Student: The target is a HEPN domain-containing protein from Halobacteria: MTSQDLEEALTDAEDAFQRRPEHPEVGLEHVADAAVLQLRKACRLLDAAGFLFDRNGHITVIIEASFVAIERSIQFYVEEKGYDVPGQSHTEVYGLGVRAGLFSRDVADRLRELWRENRSESYYRTGIAGEYRARTTYELATKLHAEVVELTRTRDCLC

The starting design is an 83-residue minibinder: DSARIDALLAQYKATAQEYADVADDLIKSGENADAKRKRLDELAKRANKLYKQILNAGKPSFRQKYKLDMIARLYRAFAKEVQ

A model of the two together, with the target as the first chain:
Amino acid sequence: MTSQDLEEALTDAEDAFQRRPEHPEVGLEHVADAAVLQLRKACRLLDAAGFLFDRNGHITVIIEASFVAIERSIQFYVEEKGYDVPGQSHTEVYGLGVRAGLFSRDVADRLRELWRENRSESYYRTGIAGEYRARTTYELATKLHAEVVELTRTRDCLC
Amino acid sequence: DSARIDALLAQYKATAQEYADVADDLIKSGENADAKRKRLDELAKRANKLYKQILNAGKPSFRQKYKLDMIARLYRAFAKEVQ
Repeated sequence: MTSQDLEEALTDAEDAFQRRPEHPEVGLEHVADAAVLQLRKACRLLDAAGFLFDRNGHITVIIEASFVAIERSIQFYVEEKGYDVPGQSHTEVYGLGVRAGLFSRDVADRLRELWRENRSESYYRTGIAGEYRARTTYELATKLHAEVVELTRTRDCLC
Repeated sequence: DSARIDALLAQYKATAQEYADVADDLIKSGENADAKRKRLDELAKRANKLYKQILNAGKPSFRQKYKLDMIARLYRAFAKEVQ
């Protein structure tokens, strides 16, 4: 691939981010509430990760999707409680969860540390994620998502 | 098998969604309360039967287990509010 091909691909991607989507993701295209949209995005991540898990593949993708689903589930909850979630860093959402009453500071600190440990492992490449880590991370994310659905009584069965 | 569990989950989801809709309407409106409570009783019987059928249909996949837990929690949250 030449540098010309890369520049053209970059331009196309930049253009796509400036346009209204022509074929939006199925299951998201009619969600009017911005907070509910985050919950739906979390649900679709966990559905896809579950699909990959059932095929015994792509352990890293399952773990990354699980962490993003945790963040989006927390974001939904705090926004439903009236907290503003501006363009915060990945770690700030956990503190907002404490302020909104979703979980204790101890739980928030442990979730943040898990996120940091996963990021550290990616940098060194010496950590090989096993099925157990993927399974426990996925189960954590699904339980948090389901708890948020229960606590808010969101009527959208999003998966 | 996996296909049977998927079919049951779809029915369970639809039943739980209708239950939640009727329950929410009863909480907010109060109109036609007797008819709404009768419908909720019918949906609860159906939801409980579907839940048992799913548990007896085999071992769910990770994806199916996630869906089951999510639907069950939604249903139970509304059932608690109207019972």

How does it sit?

Tutor: All structures and binding outcomes here are computed predictions, not measurements. The binder's third helix provides most of the interface, with Phe62, Arg63 and Tyr66 toward one end and Arg73, Leu74 and Phe78 toward the other. From its first helix, Asp21 and Asp24 form salt bridges with target Arg155.

Student: Is the candidate with Tyr66 to Trp and Met70 to Tyr a poorer binder?

Tutor: No, it is predicted to be equivalent, so the parent sequence, our best design so far, stays. Trp66 loses the hydrogen bond to target His145, while Tyr70 forms one, so the replacements may offset each other.

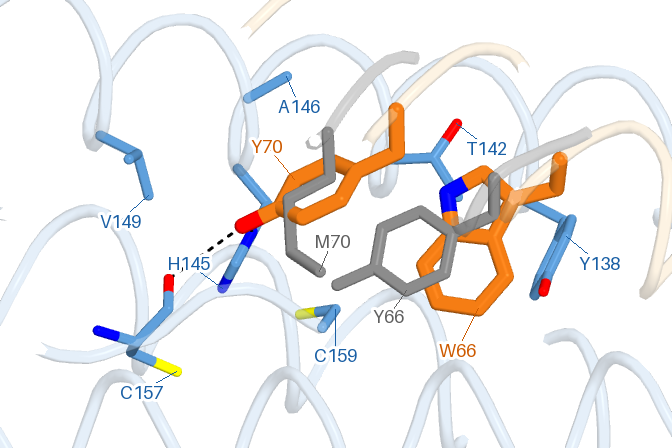
Tyr66 to Trp and Met70 to Tyr near target Thr142 and His145, with old side chains gray, new ones orange and target residues blue. In every panel, a dashed line is a polar contact in that particular model; a bond that most other predictions lack is treated as absent in the text.

Student: Tell me what Arg73 to Phe does to affinity.

Tutor: It lowers predicted affinity. Arg73 lies against target Ala146 and pairs with target Glu150. The variant has no reliable modelled placement, but phenylalanine cannot supply that salt bridge.

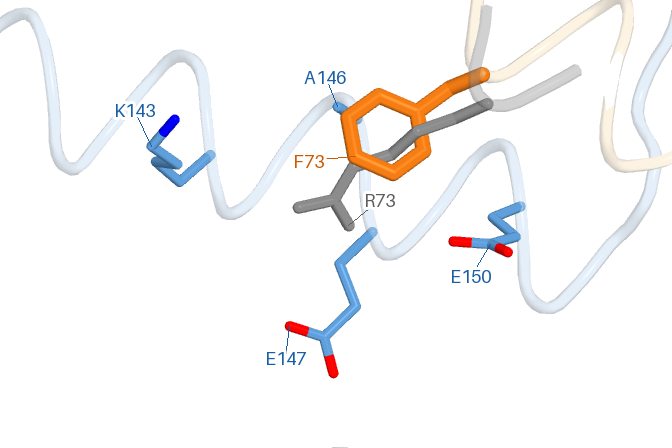
Arg73 to Phe near target Ala146 and Glu150.

Student: Would Arg73 to Glu with Leu74 to Ile bind better or worse?

Tutor: Far worse, by prediction, with no trustworthy structure. Glutamate may repel target Glu150, and isoleucine may fit poorly where leucine meets target Val149, Arg153 and Arg155. Their effects cannot be separated.

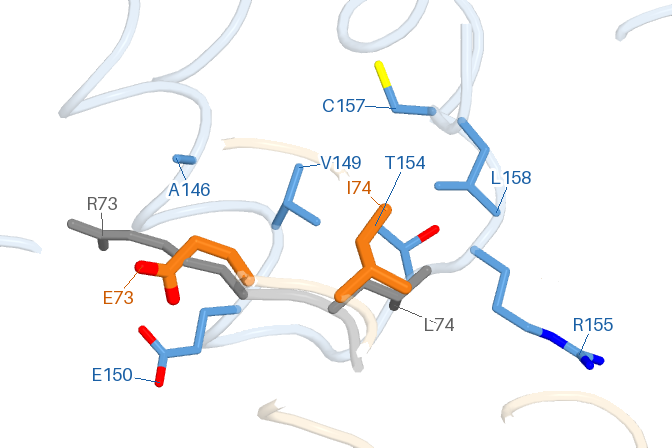
Arg73 to Glu and Leu74 to Ile near target Val149, Glu150 and Arg155.

Student: Should I worry that Arg63 to Asn with Phe78 to Glu might wreck binding?

Tutor: Yes, binding is predicted to worsen. The geometry is uncertain, but the replacements remove both a charge that pairs with target Asp47 and a ring that rests on target Arg153 and Arg155.

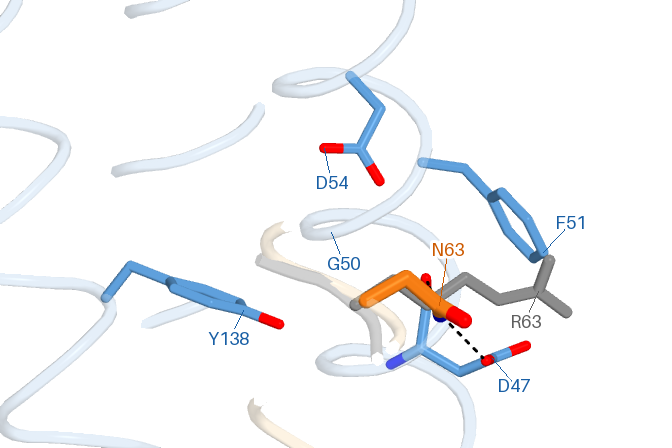
Arg63 to Asn near target Asp47, Gly50 and Phe51.

Student: Does binding survive Asp69 to Leu intact?

Tutor: Yes, and it is predicted to improve. Asp69, on the third helix, has no steady partner, whereas leucine reaches target Thr142, Lys143 and Ala146, probably burying their nonpolar portions. This becomes the parent sequence.

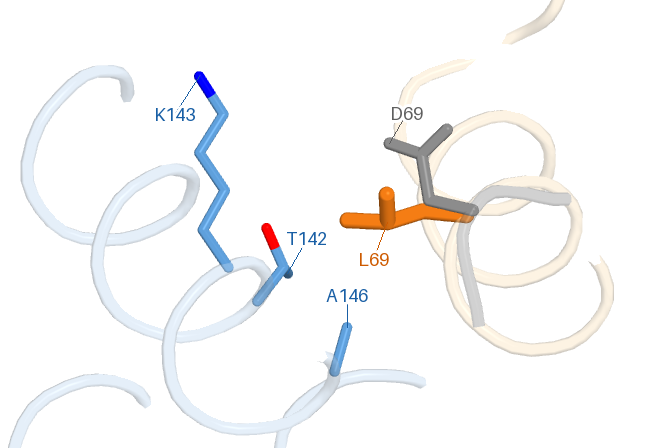
Asp69 to Leu near target Thr142, Lys143 and Ala146.

Student: Do Tyr66 to Val and Glu81 to Gln make a better or worse binder?

Tutor: A far worse one is expected, and its placement is unresolved. Valine is probably too short to replace the ring against target Cys43 and Leu46, and neutral glutamine cannot keep the salt bridge to target Arg153.

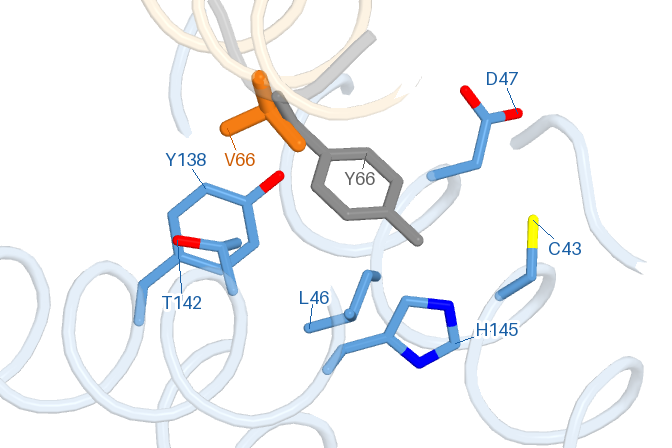
Tyr66 to Val near target Cys43, Leu46 and His145.

Student: Is the candidate with Gln17 to Leu and Tyr66 to His poorer than the parent sequence?

Tutor: No, it is predicted to bind better, and both replacements carry forward. On the first helix, Leu17 meets target Arg155 and Leu158, where glutamine has no lasting contact. His66 loses the hydrogen bond to target His145 but keeps a ring against target Cys43, Leu46 and Thr142. Either could supply the gain.

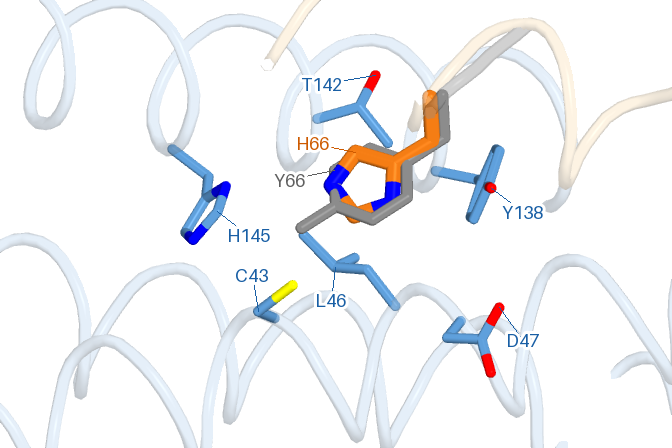
Tyr66 to His near target Cys43, Leu46 and Thr142.

Student: Tell me what Arg73 to Val does to affinity.

Tutor: It lowers computed affinity. Valine still touches target Ala146 and Glu150, but the salt bridge disappears. Together with the other replacements here, this suggests that positive charge matters.

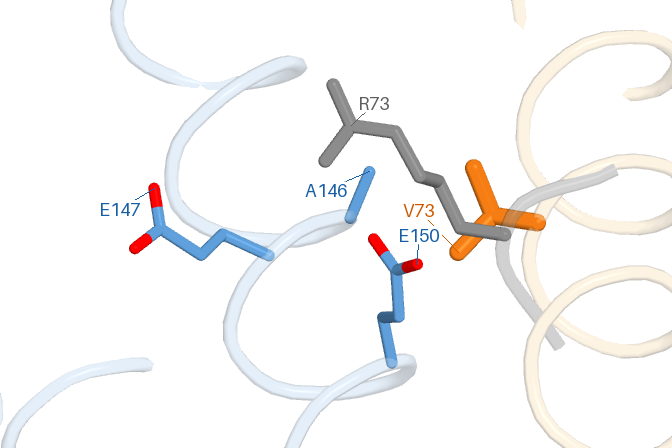
Arg73 to Val near target Ala146, Glu147 and Glu150.

Student: Would His66 to Ile bind better or worse?

Tutor: Far worse, in the model. Isoleucine contacts target Tyr138 and Thr142 but lets go of target Cys43 and Leu46, and binder Phe62 loses backbone hydrogen bonds. A flat ring seems to suit this site better than a branched chain.

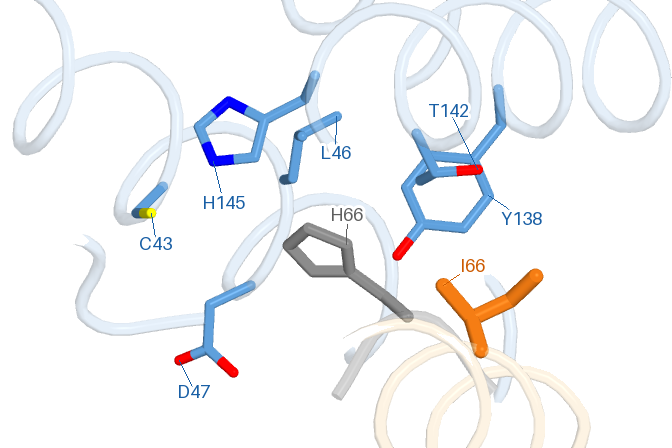
His66 to Ile near target Cys43, Leu46 and Tyr138.

Student: I'm worried about Lys65 to Thr with Leu74 to Asn. Should I be?

Tutor: Yes, predicted binding worsens sharply. Neither residue at binder position 65 steadily touches the target, so suspicion falls on Asn74. It hydrogen-bonds to the backbone of target Ala146 but gives up packing against target Arg153 and Arg155. Burying a polar amide may cost more than that bond repays.

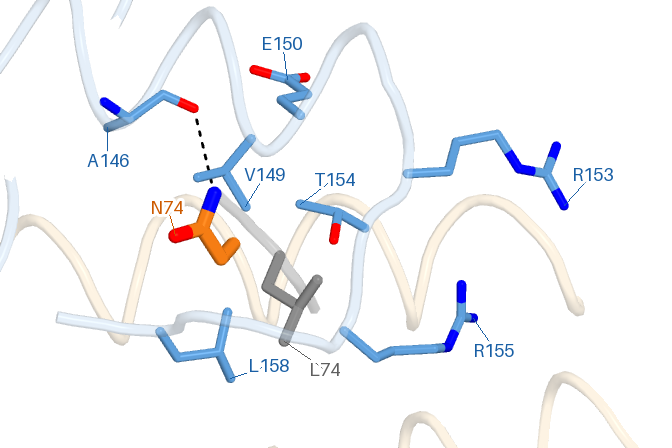
Leu74 to Asn near target Ala146, Val149 and Leu158.

Student: Does binding survive Leu17 to Gln with Phe78 to Trp?

Tutor: Yes, it is predicted to stay about the same, and the parent sequence stands. Gln17 loses contact with target Arg155, while tryptophan, whose ring can donate a hydrogen bond, gains one to the backbone of target Arg153. The effects may cancel.

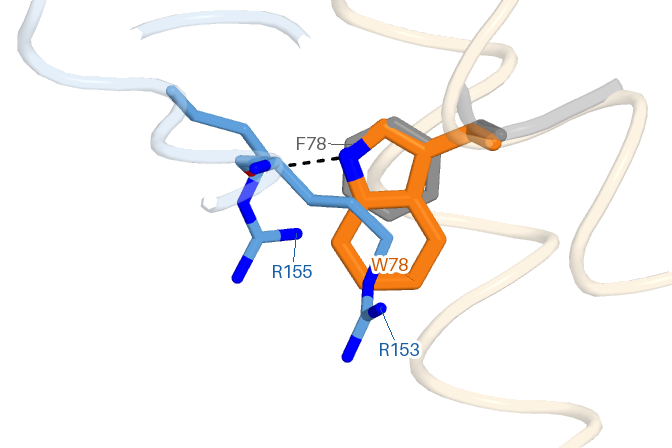
Phe78 to Trp near target Arg153 and Arg155.

Student: Assess whether Met70 to Ala with Phe78 to Trp makes a better or worse binder.

Tutor: A better one, by prediction, and it becomes the parent sequence. Trp78 again bonds to target Arg153, now with binder Leu17 retained. Ala70 only grazes target His145 and Leu158, which methionine presses against, while binder His66 gains a hydrogen bond to the backbone of target Cys43. Alanine may let the helix settle, but neither replacement is tested alone.

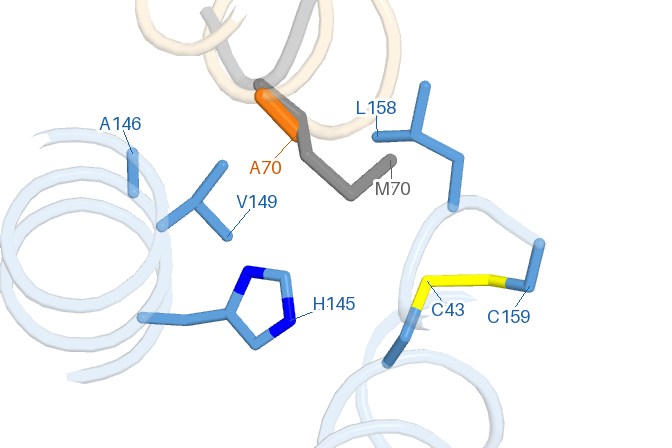
Met70 to Ala near target Cys43, His145 and Leu158.

Student: Is the Leu74 to Glu candidate a poorer binder?

Tutor: Yes, it is predicted to be far poorer. No dependable structure emerges, but leucine nestles against target Val149 and Leu158, where burying a charge is probably costly despite the neighbouring arginines.

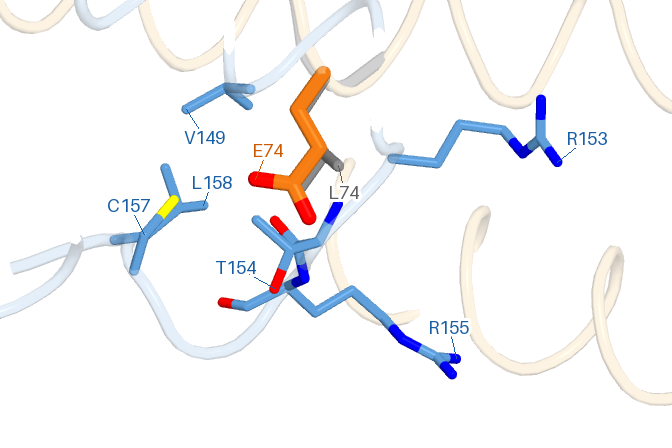
Leu74 to Glu, overlaid on the parent sequence's pose, near target Val149, Arg155 and Leu158.

Student: Tell me what Ala77 to Gly does to affinity.

Tutor: It raises predicted affinity, so glycine joins the parent sequence. Alanine rests on target Glu150 and Arg153, which glycine merely brushes, and binder Arg76 now reaches that glutamate. Removing the methyl may make room, but glycine usually destabilizes helices, and the contacts do not fully explain the gain.

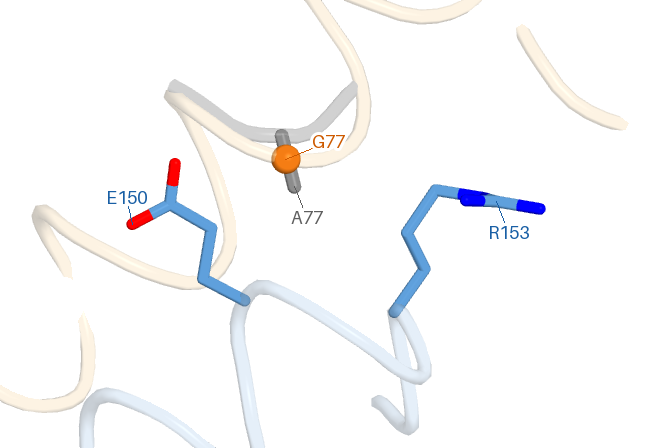
Ala77 to Gly near target Glu150 and Arg153.

Student: Would Asp24 to Ile with Arg63 to Lys bind better or worse?

Tutor: Far worse, according to the prediction. Ile24 forfeits the salt bridge to target Arg155. Lys63 still pairs with target Asp47 but loses contact with target Phe51, perhaps because it lacks arginine's broad, flat tip. Either loss could matter.

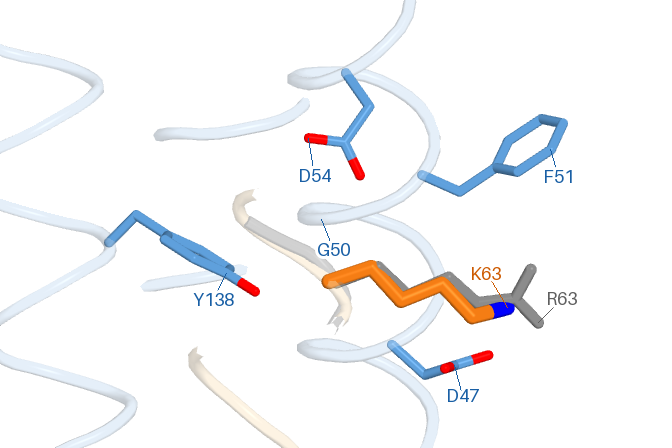
Arg63 to Lys near target Asp47, Gly50 and Phe51.

Student: Which design is best overall?

Tutor: The one carrying Gln17 to Leu, Tyr66 to His, Asp69 to Leu, Met70 to Ala, Ala77 to Gly and Phe78 to Trp. It has a confidently modelled interface and is predicted to bind far better than the starting design.

Its sequence is: DSARIDALLAQYKATALEYADVADDLIKSGENADAKRKRLDELAKRANKLYKQILNAGKPSFRQKHKLLAIARLYRGWAKEVQ

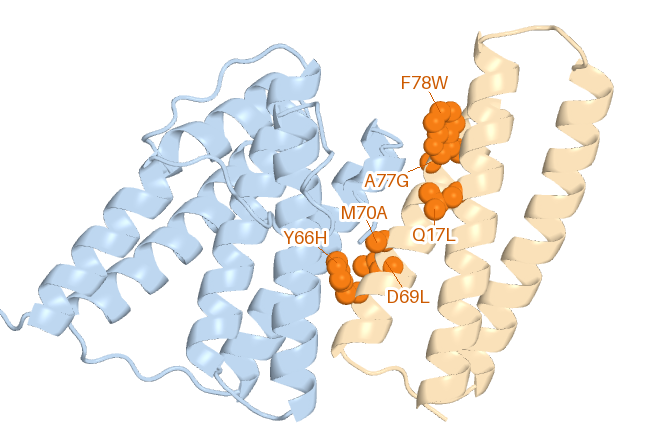
The final complex, with the target pale blue, the binder pale orange and side chains that differ from the start as orange spheres.

Student: What does this target want from a binder?

Tutor: The predictions favor nonpolar packing bordered by matched charges. On the binder, that means a ring at position 66 against target Cys43 and Leu46, Leu69 against target Ala146, and Leu74 against target Val149 and Leu158. Binder Arg73 supplies positive charge for target Glu150. Paired replacements also support keeping binder Arg63 beside target Asp47 and Phe51, and binder Asp24 beside target Arg155.

Elsewhere on the binder, Gly77 is favored on its own, while Leu17, Ala70 and Trp78 have support only in combinations. Phe62 sits in the interface but is never varied. The predictions argue against short branched side chains at 66, neutral or acidic ones at 73, and polar or charged ones at 74, even when they offer a new hydrogen bond.